# Designing a minibinder for a Lacticaseibacillus protein-tyrosine phosphatase family protein

The target is a protein-tyrosine phosphatase family protein from Lacticaseibacillus, possibly a single domain of it.

Target sequence: MQTHVYSLDLRSYKLFTPVHRLTDVIIIRGGFDTPADNDEITVDRQYTRTLRVNADDLSQSIPGQPAALLTAEGATRIVKFIEQAVADSHDLVVHCFAGASRTGAVVQLTMFNYHLPLTHVQLWRALRATKSKVEEVTTKADFERLYQPNPLWTRLLQQAYAKYHDEA

Starting binder sequence: MSLEELRRRGPDVRIVYERRGRRYRIDIYRIKYPGEPPKYILIVYLLDPDTGEPRPIQAAMSTNLRYIRLLVRLFREYYR

This is the structural model for those sequences.
């Protein structure tokens, strides 16, 4: 069974039920201390493996402002996590706040380097019901319309991918 | 120009809102260097309920204004 990738924003993640029982999740949050949210704890239990990445949606440091940039080591952890999901035929969920920039860089890698099927999922509550917009991402044009990959994340993930695969 | 210099001038956009008894502030700074596209820095603060002191809780940077506008909408809707 081929790994299927799902991208979500945070709101959608809190409403999402994985399609397959064996699904791993990459949870992207910022580096700042934020209020706790019990809904996330409940949702997280649905996943077989969890990788938490605490790095901001930044491409460079901001002088005078503490911030967490993605590191080469963090990018390596992401690539290894994807490799494990692929090797074990687990599905993969990726989300951040907007589901477009940090998530966009990760699913850019899974779609274009790993050639994995990608579904863009939006979920929200309206009129006491959960509404959805679900779209398979099959072309570069689809990807470019839906995602705005963070350029630092793109660079570090490509470098980590190349290193993992010993590409020259 | 550093963020310290931008902070002295003030943000180009400032939005204050409240959700579930918590007050938030979004500051957006526009930086334009010659020969480069405009760059936008967005910082979300949680405001202390007693003192009003801002504590940063999210930051984003992009040259894509439409993405920055999307972020503002999402923060206000999600933290509404």

Every structure and binding outcome below is computed rather than measured.

## M61L

In the starting design, our first working design, M61 on strand 4 pairs its backbone with target D57 and rests against target L58 and Q60. What is the verdict on M61L?

Prediction: Detrimental. Leucine keeps the backbone pairing and Q60 but loses L58, and binder P56 and Y78 also lose contacts. Methionine's longer, flexible chain probably fits better.

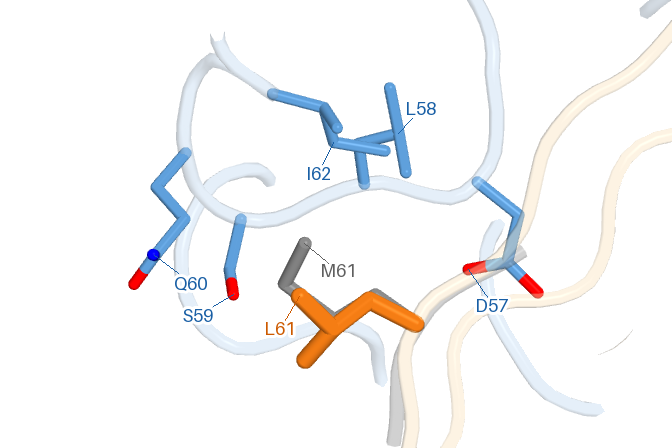
M61L near target D57, L58 and Q60, with the old side chain gray, the new one orange and target residues blue. Dashes in these pictures mark polar contacts in a single prediction; the text goes by what most predictions agree on, which may be fewer bonds.

## Y67L+Y78W

On binder helix 2, Y67 hydrogen-bonds to target D57 and touches A98, A100 and S101, while Y78 meets target L10, R11 and F97. Does Y67L+Y78W improve binding?

Prediction: No, a large regression. The mutant cannot be placed reliably on the target. Leucine lacks tyrosine's hydroxyl and tryptophan needs more room, but either mutation could be responsible.

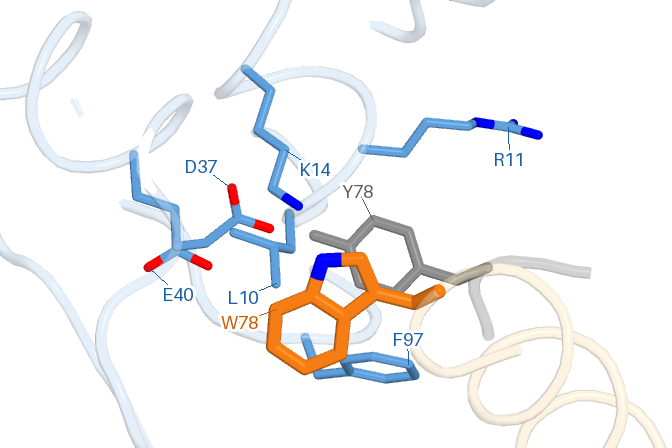
Y78W near target L10, R11 and F97.

## M61Y

Suppose M61Y replaces the binder methionine lying against target L58 and Q60. What happens to binding?

Prediction: It probably weakens sharply. Only the backbone bond to target D57 survives at this position, and the binder shifts. A rigid ring seems to fit even less well than leucine.

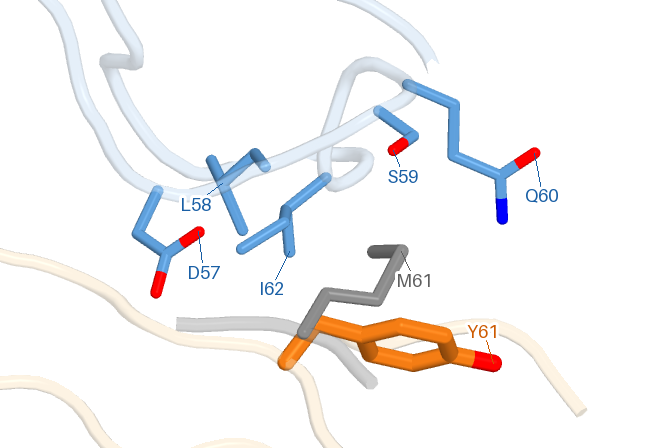
M61Y near target D57, L58 and Q60.

## K39A

K39, on binder strand 3, hydrogen-bonds to target Q60. What is the verdict on K39A?

Prediction: Detrimental. Alanine makes no lasting contact, and a new hydrogen bond from binder Y45 to target Q65 apparently does not compensate.

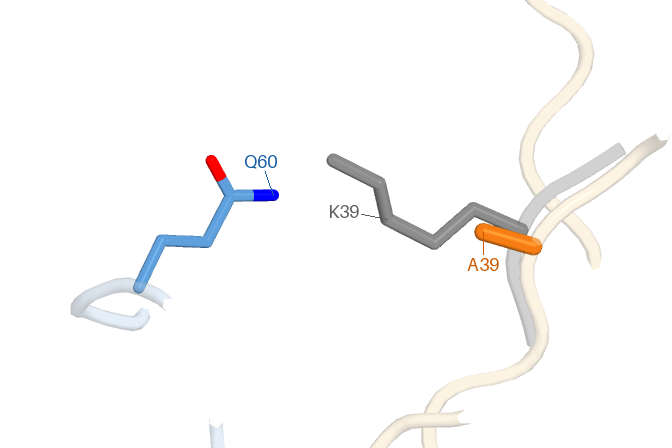
K39A near target Q60.

## A60L

A60, on binder strand 4, sits against target D57. Is A60L an improvement?

Prediction: No, a major setback. Leucine still touches D57, but binder K39, P56 and M61 lose their contacts with target Q60, Q65 and L58, respectively. The added bulk may keep the strand from seating closely.

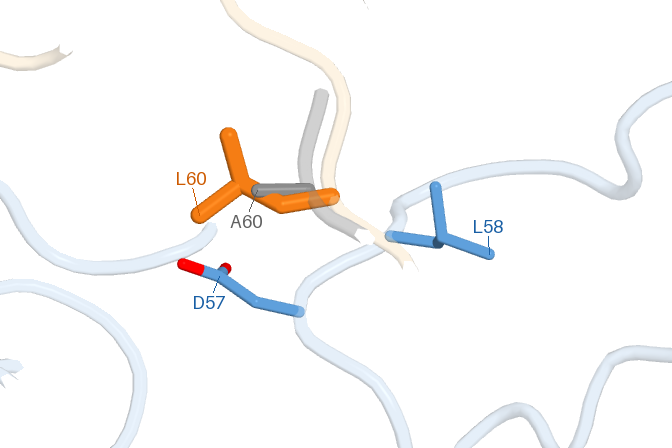
A60L near target D57 and L58.

## L46G+Q58F

Binder L46, on strand 3, has no steady target contact, and Q58, on strand 4, only grazes target F32. How would binding respond to L46G+Q58F?

Prediction: It would likely improve. G46 makes no contact, while F58 settles against target F97, although binder Y78 leaves target L10 and F97. Aromatic packing is a plausible cause, but neither mutation is tested alone. Both enter the working design.

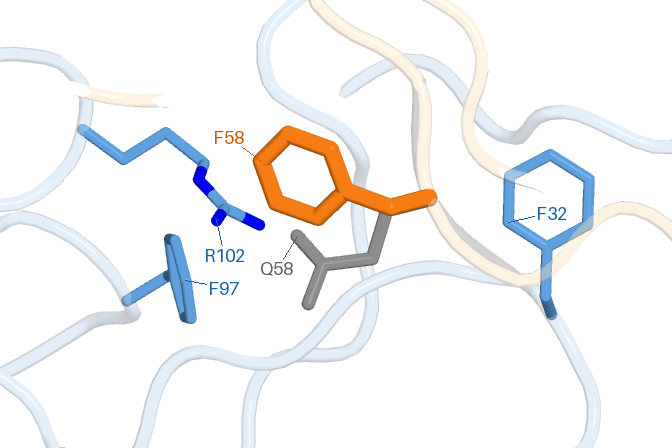
Q58F near target F32, F97 and R102.

## R80K

The binder's terminal R80 lies near target K14, another positive charge. What is the verdict on R80K?

Prediction: Neutral. Lysine finds no stable partner, and binder Y45 gains a hydrogen bond to target Q65. Exchanging positive side chains seems to matter little here, and R80 stays.

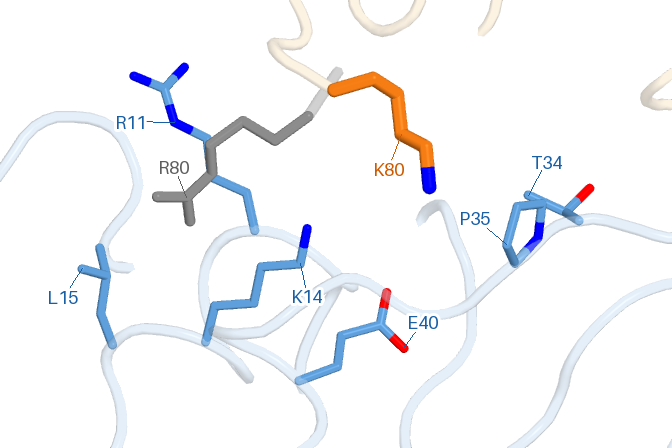
R80K near target R11, K14 and E40.

## F58Q+Y78D

Binder F58 touches target F97, and binder Y78 touches target R11. Does F58Q+Y78D improve binding?

Prediction: No, a regression. Q58 merely brushes target F32, D56 and R102, and D78 forms no salt bridge with R11 or any other lasting contact. Losing either aromatic ring, or both, could explain the decline.

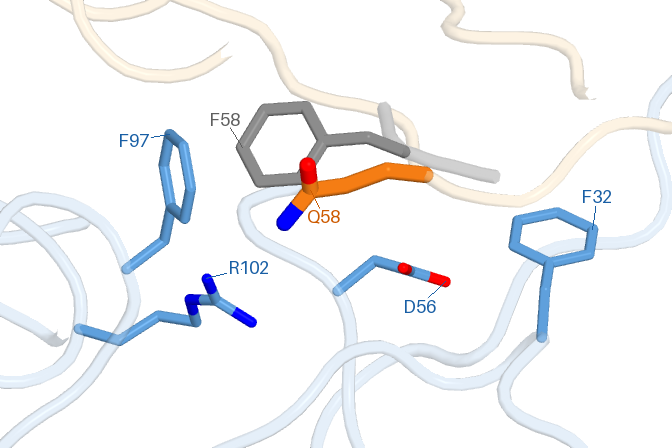
F58Q near target F32, D56, F97 and R102.

## I43F

I43, on binder strand 3, leans on target Q65. Suppose I43F is introduced: what happens to binding?

Prediction: It likely improves. Phenylalanine reaches target I62 as well as Q65, probably covering more of that loop. Binder R20 gains a salt bridge to target D39 and binder I57 a backbone bond to target G31, while some contacts go, including binder K39's bond to target Q60. I43F joins the working design.

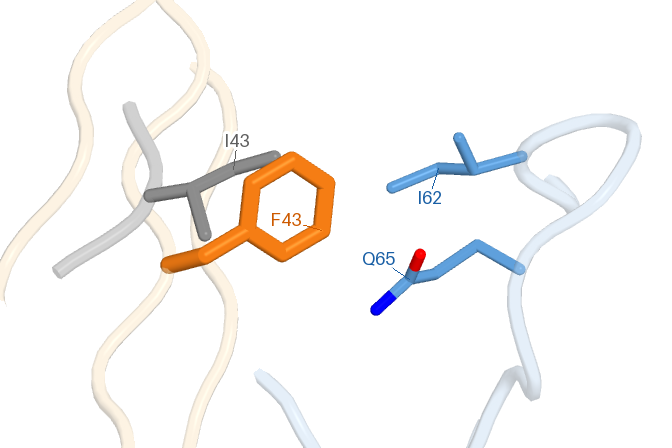
I43F near target I62 and Q65.

## R80L

In the updated working design, R80 forms a salt bridge with target D33, hydrogen-bonds to T34 and touches A36. What is the verdict on R80L?

Prediction: Strongly detrimental. Leucine only skims target D37. Unlike the lysine tried earlier, it lacks both positive charge and side-chain hydrogen-bond donors, which this acidic loop probably favors.

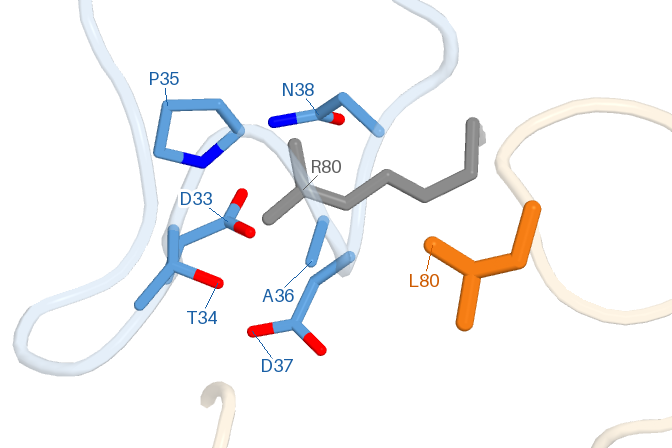
R80L near target D33, T34, A36 and D37.

## E4K

E4, on binder helix 1, lightly touches target P63 and G64. Is E4K an improvement?

Prediction: No, binding declines. Lysine has no consistent contact, while binder P56 gains one with target P66. These small changes do not explain the result.

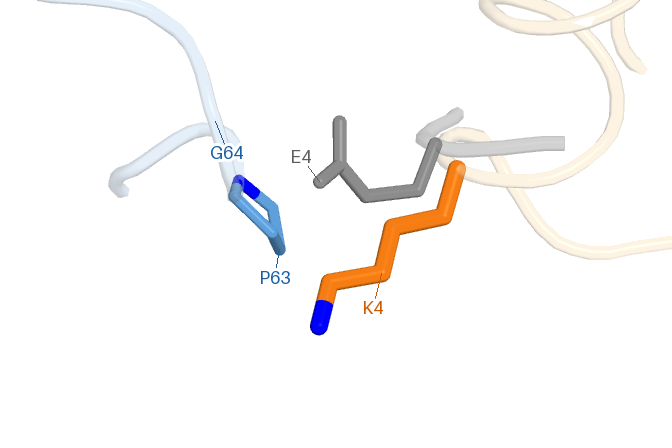
E4K near target P63 and G64.

## R22K

R22, on binder strand 2, now has no steady target contact. What would R22K do to binding?

Prediction: Probably very little. Lysine preserves the charge and likewise stays unengaged, so R22 remains.

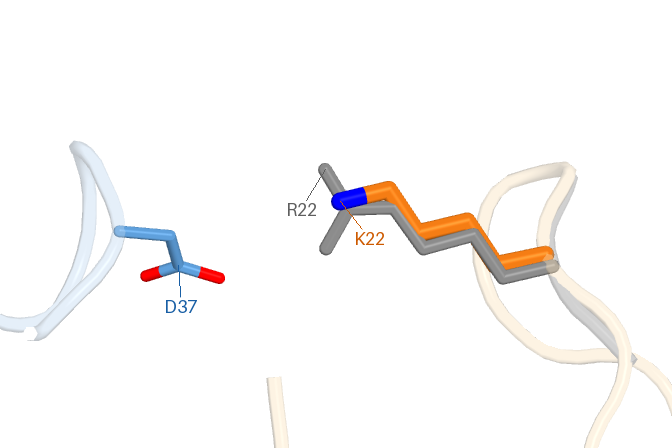
R22K near target D37.

## A59Q

A59, on binder strand 4, touches target D56 and L58 and makes backbone hydrogen bonds to D56 and D57. What is the verdict on A59Q?

Prediction: Beneficial. Glutamine contacts target F32, D56 and L58 and hydrogen-bonds to D56, Q65 and the backbone of P66. Its length and amide, both donor and acceptor, appear to suit this partly polar site. Binder L3 also moves from target I62 to P63, G64 and Q65, and binder R7 loses its bond to Q65. A59Q is carried forward.

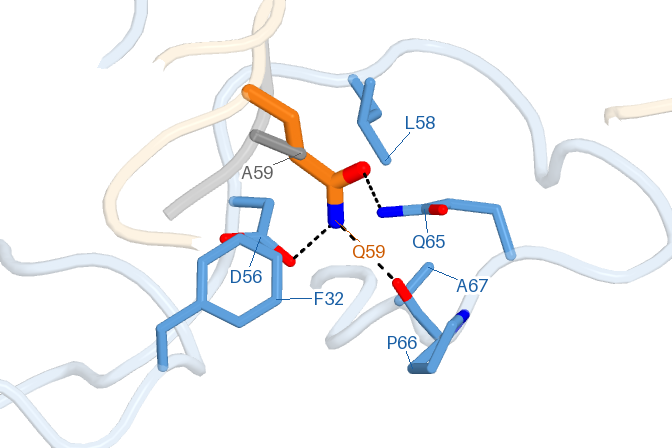
A59Q near target F32, D56, L58, Q65 and P66.

## I41R+P56M

Binder I41, on strand 3, touches target I62, and P56, on strand 4, touches target F32. Does I41R+P56M improve binding?

Prediction: No, it is about the same. R41 adds hydrogen bonds to target Q65 and the Q60 backbone, and M56 adds contact with target P66. However, binder L3 and F43 lose target Q65, and binder M61 loses target I62. Gains and losses may cancel, and neither mutation is kept.

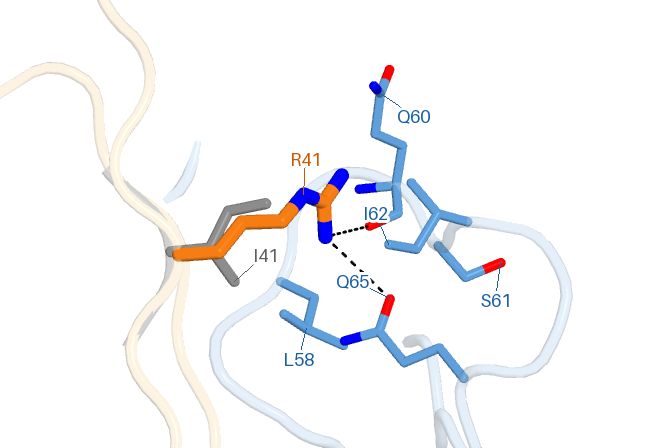
I41R near target Q60, I62 and Q65.

## F58I

Suppose F58I replaces the binder ring resting on target F97. What happens to binding?

Prediction: It probably weakens greatly. Isoleucine still touches F97, but binder N64, Y67 and Y78 lose contacts with target Q148, A98 and R11, respectively. Hydrophobicity alone seems insufficient, and the flat ring may help position helix 2.

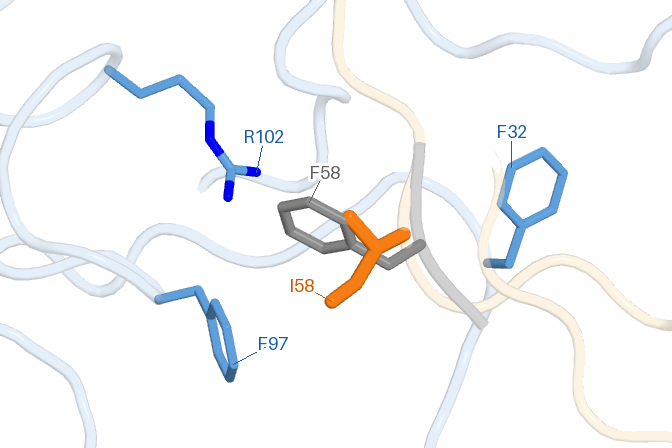
F58I near target F32, F97 and R102.

## P56A

Binder P56 lies against target F32. What is the verdict on P56A?

Prediction: Detrimental. Alanine keeps that contact, but binder Y78 and R80 lose hydrogen bonds to target R11 and the P35 backbone. Alanine may be too small to substitute for proline, whereas methionine was tolerated alongside I41R.

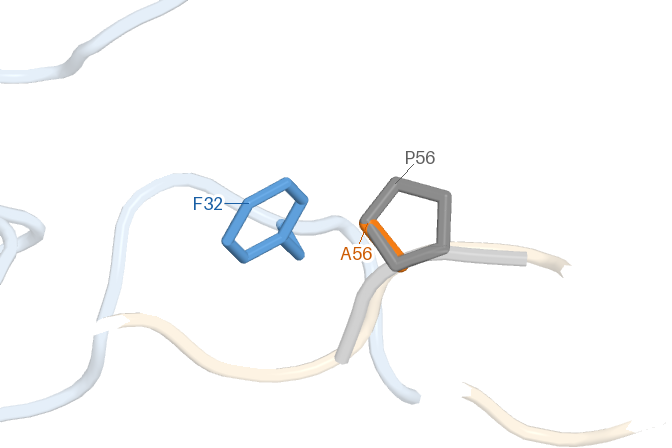
P56A near target F32.

## The final design

The best design carries I43F+L46G+Q58F+A59Q. It is predicted to bind far better than the starting design, with a confidently modelled interface.

Final binder sequence: MSLEELRRRGPDVRIVYERRGRRYRIDIYRIKYPGEPPKYILFVYGLDPDTGEPRPIFQAMSTNLRYIRLLVRLFREYYR

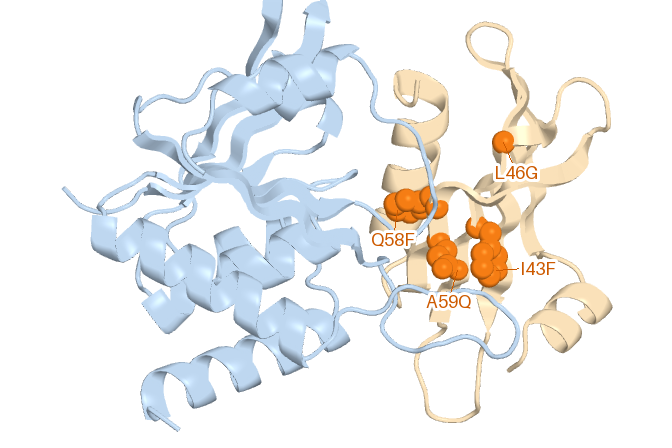
The final complex, with the target pale blue, the binder pale orange and side chains that differ from the start as orange spheres.

## What this target wants from a binder

The predictions favor a strand fitted closely to the target loop from D56 to P66. Along it, they prefer hydrogen-bonding glutamine at binder position 59, small alanine at 60 and flexible methionine at 61, with proline at 56 against target F32. From the neighboring strand, phenylalanine at 43 covers target I62 and Q65.

Target F97 is the other modelled anchor, surrounded by binder F58, L71, L74, F75 and Y79, with an aromatic ring preferred at 58. Binder Y67 and Y78 hydrogen-bond to target D57 and R11, though neither was mutated alone. A positive side chain at binder position 80 appears to suit the target loop from D33 to D37.

The predictions argue against leucine at binder positions 60 and 80, leucine or tyrosine at 61, isoleucine at 58, alanine at 39 or 56, and lysine at 4. Extra hydrogen bonds may bring no predicted gain when existing packing is lost.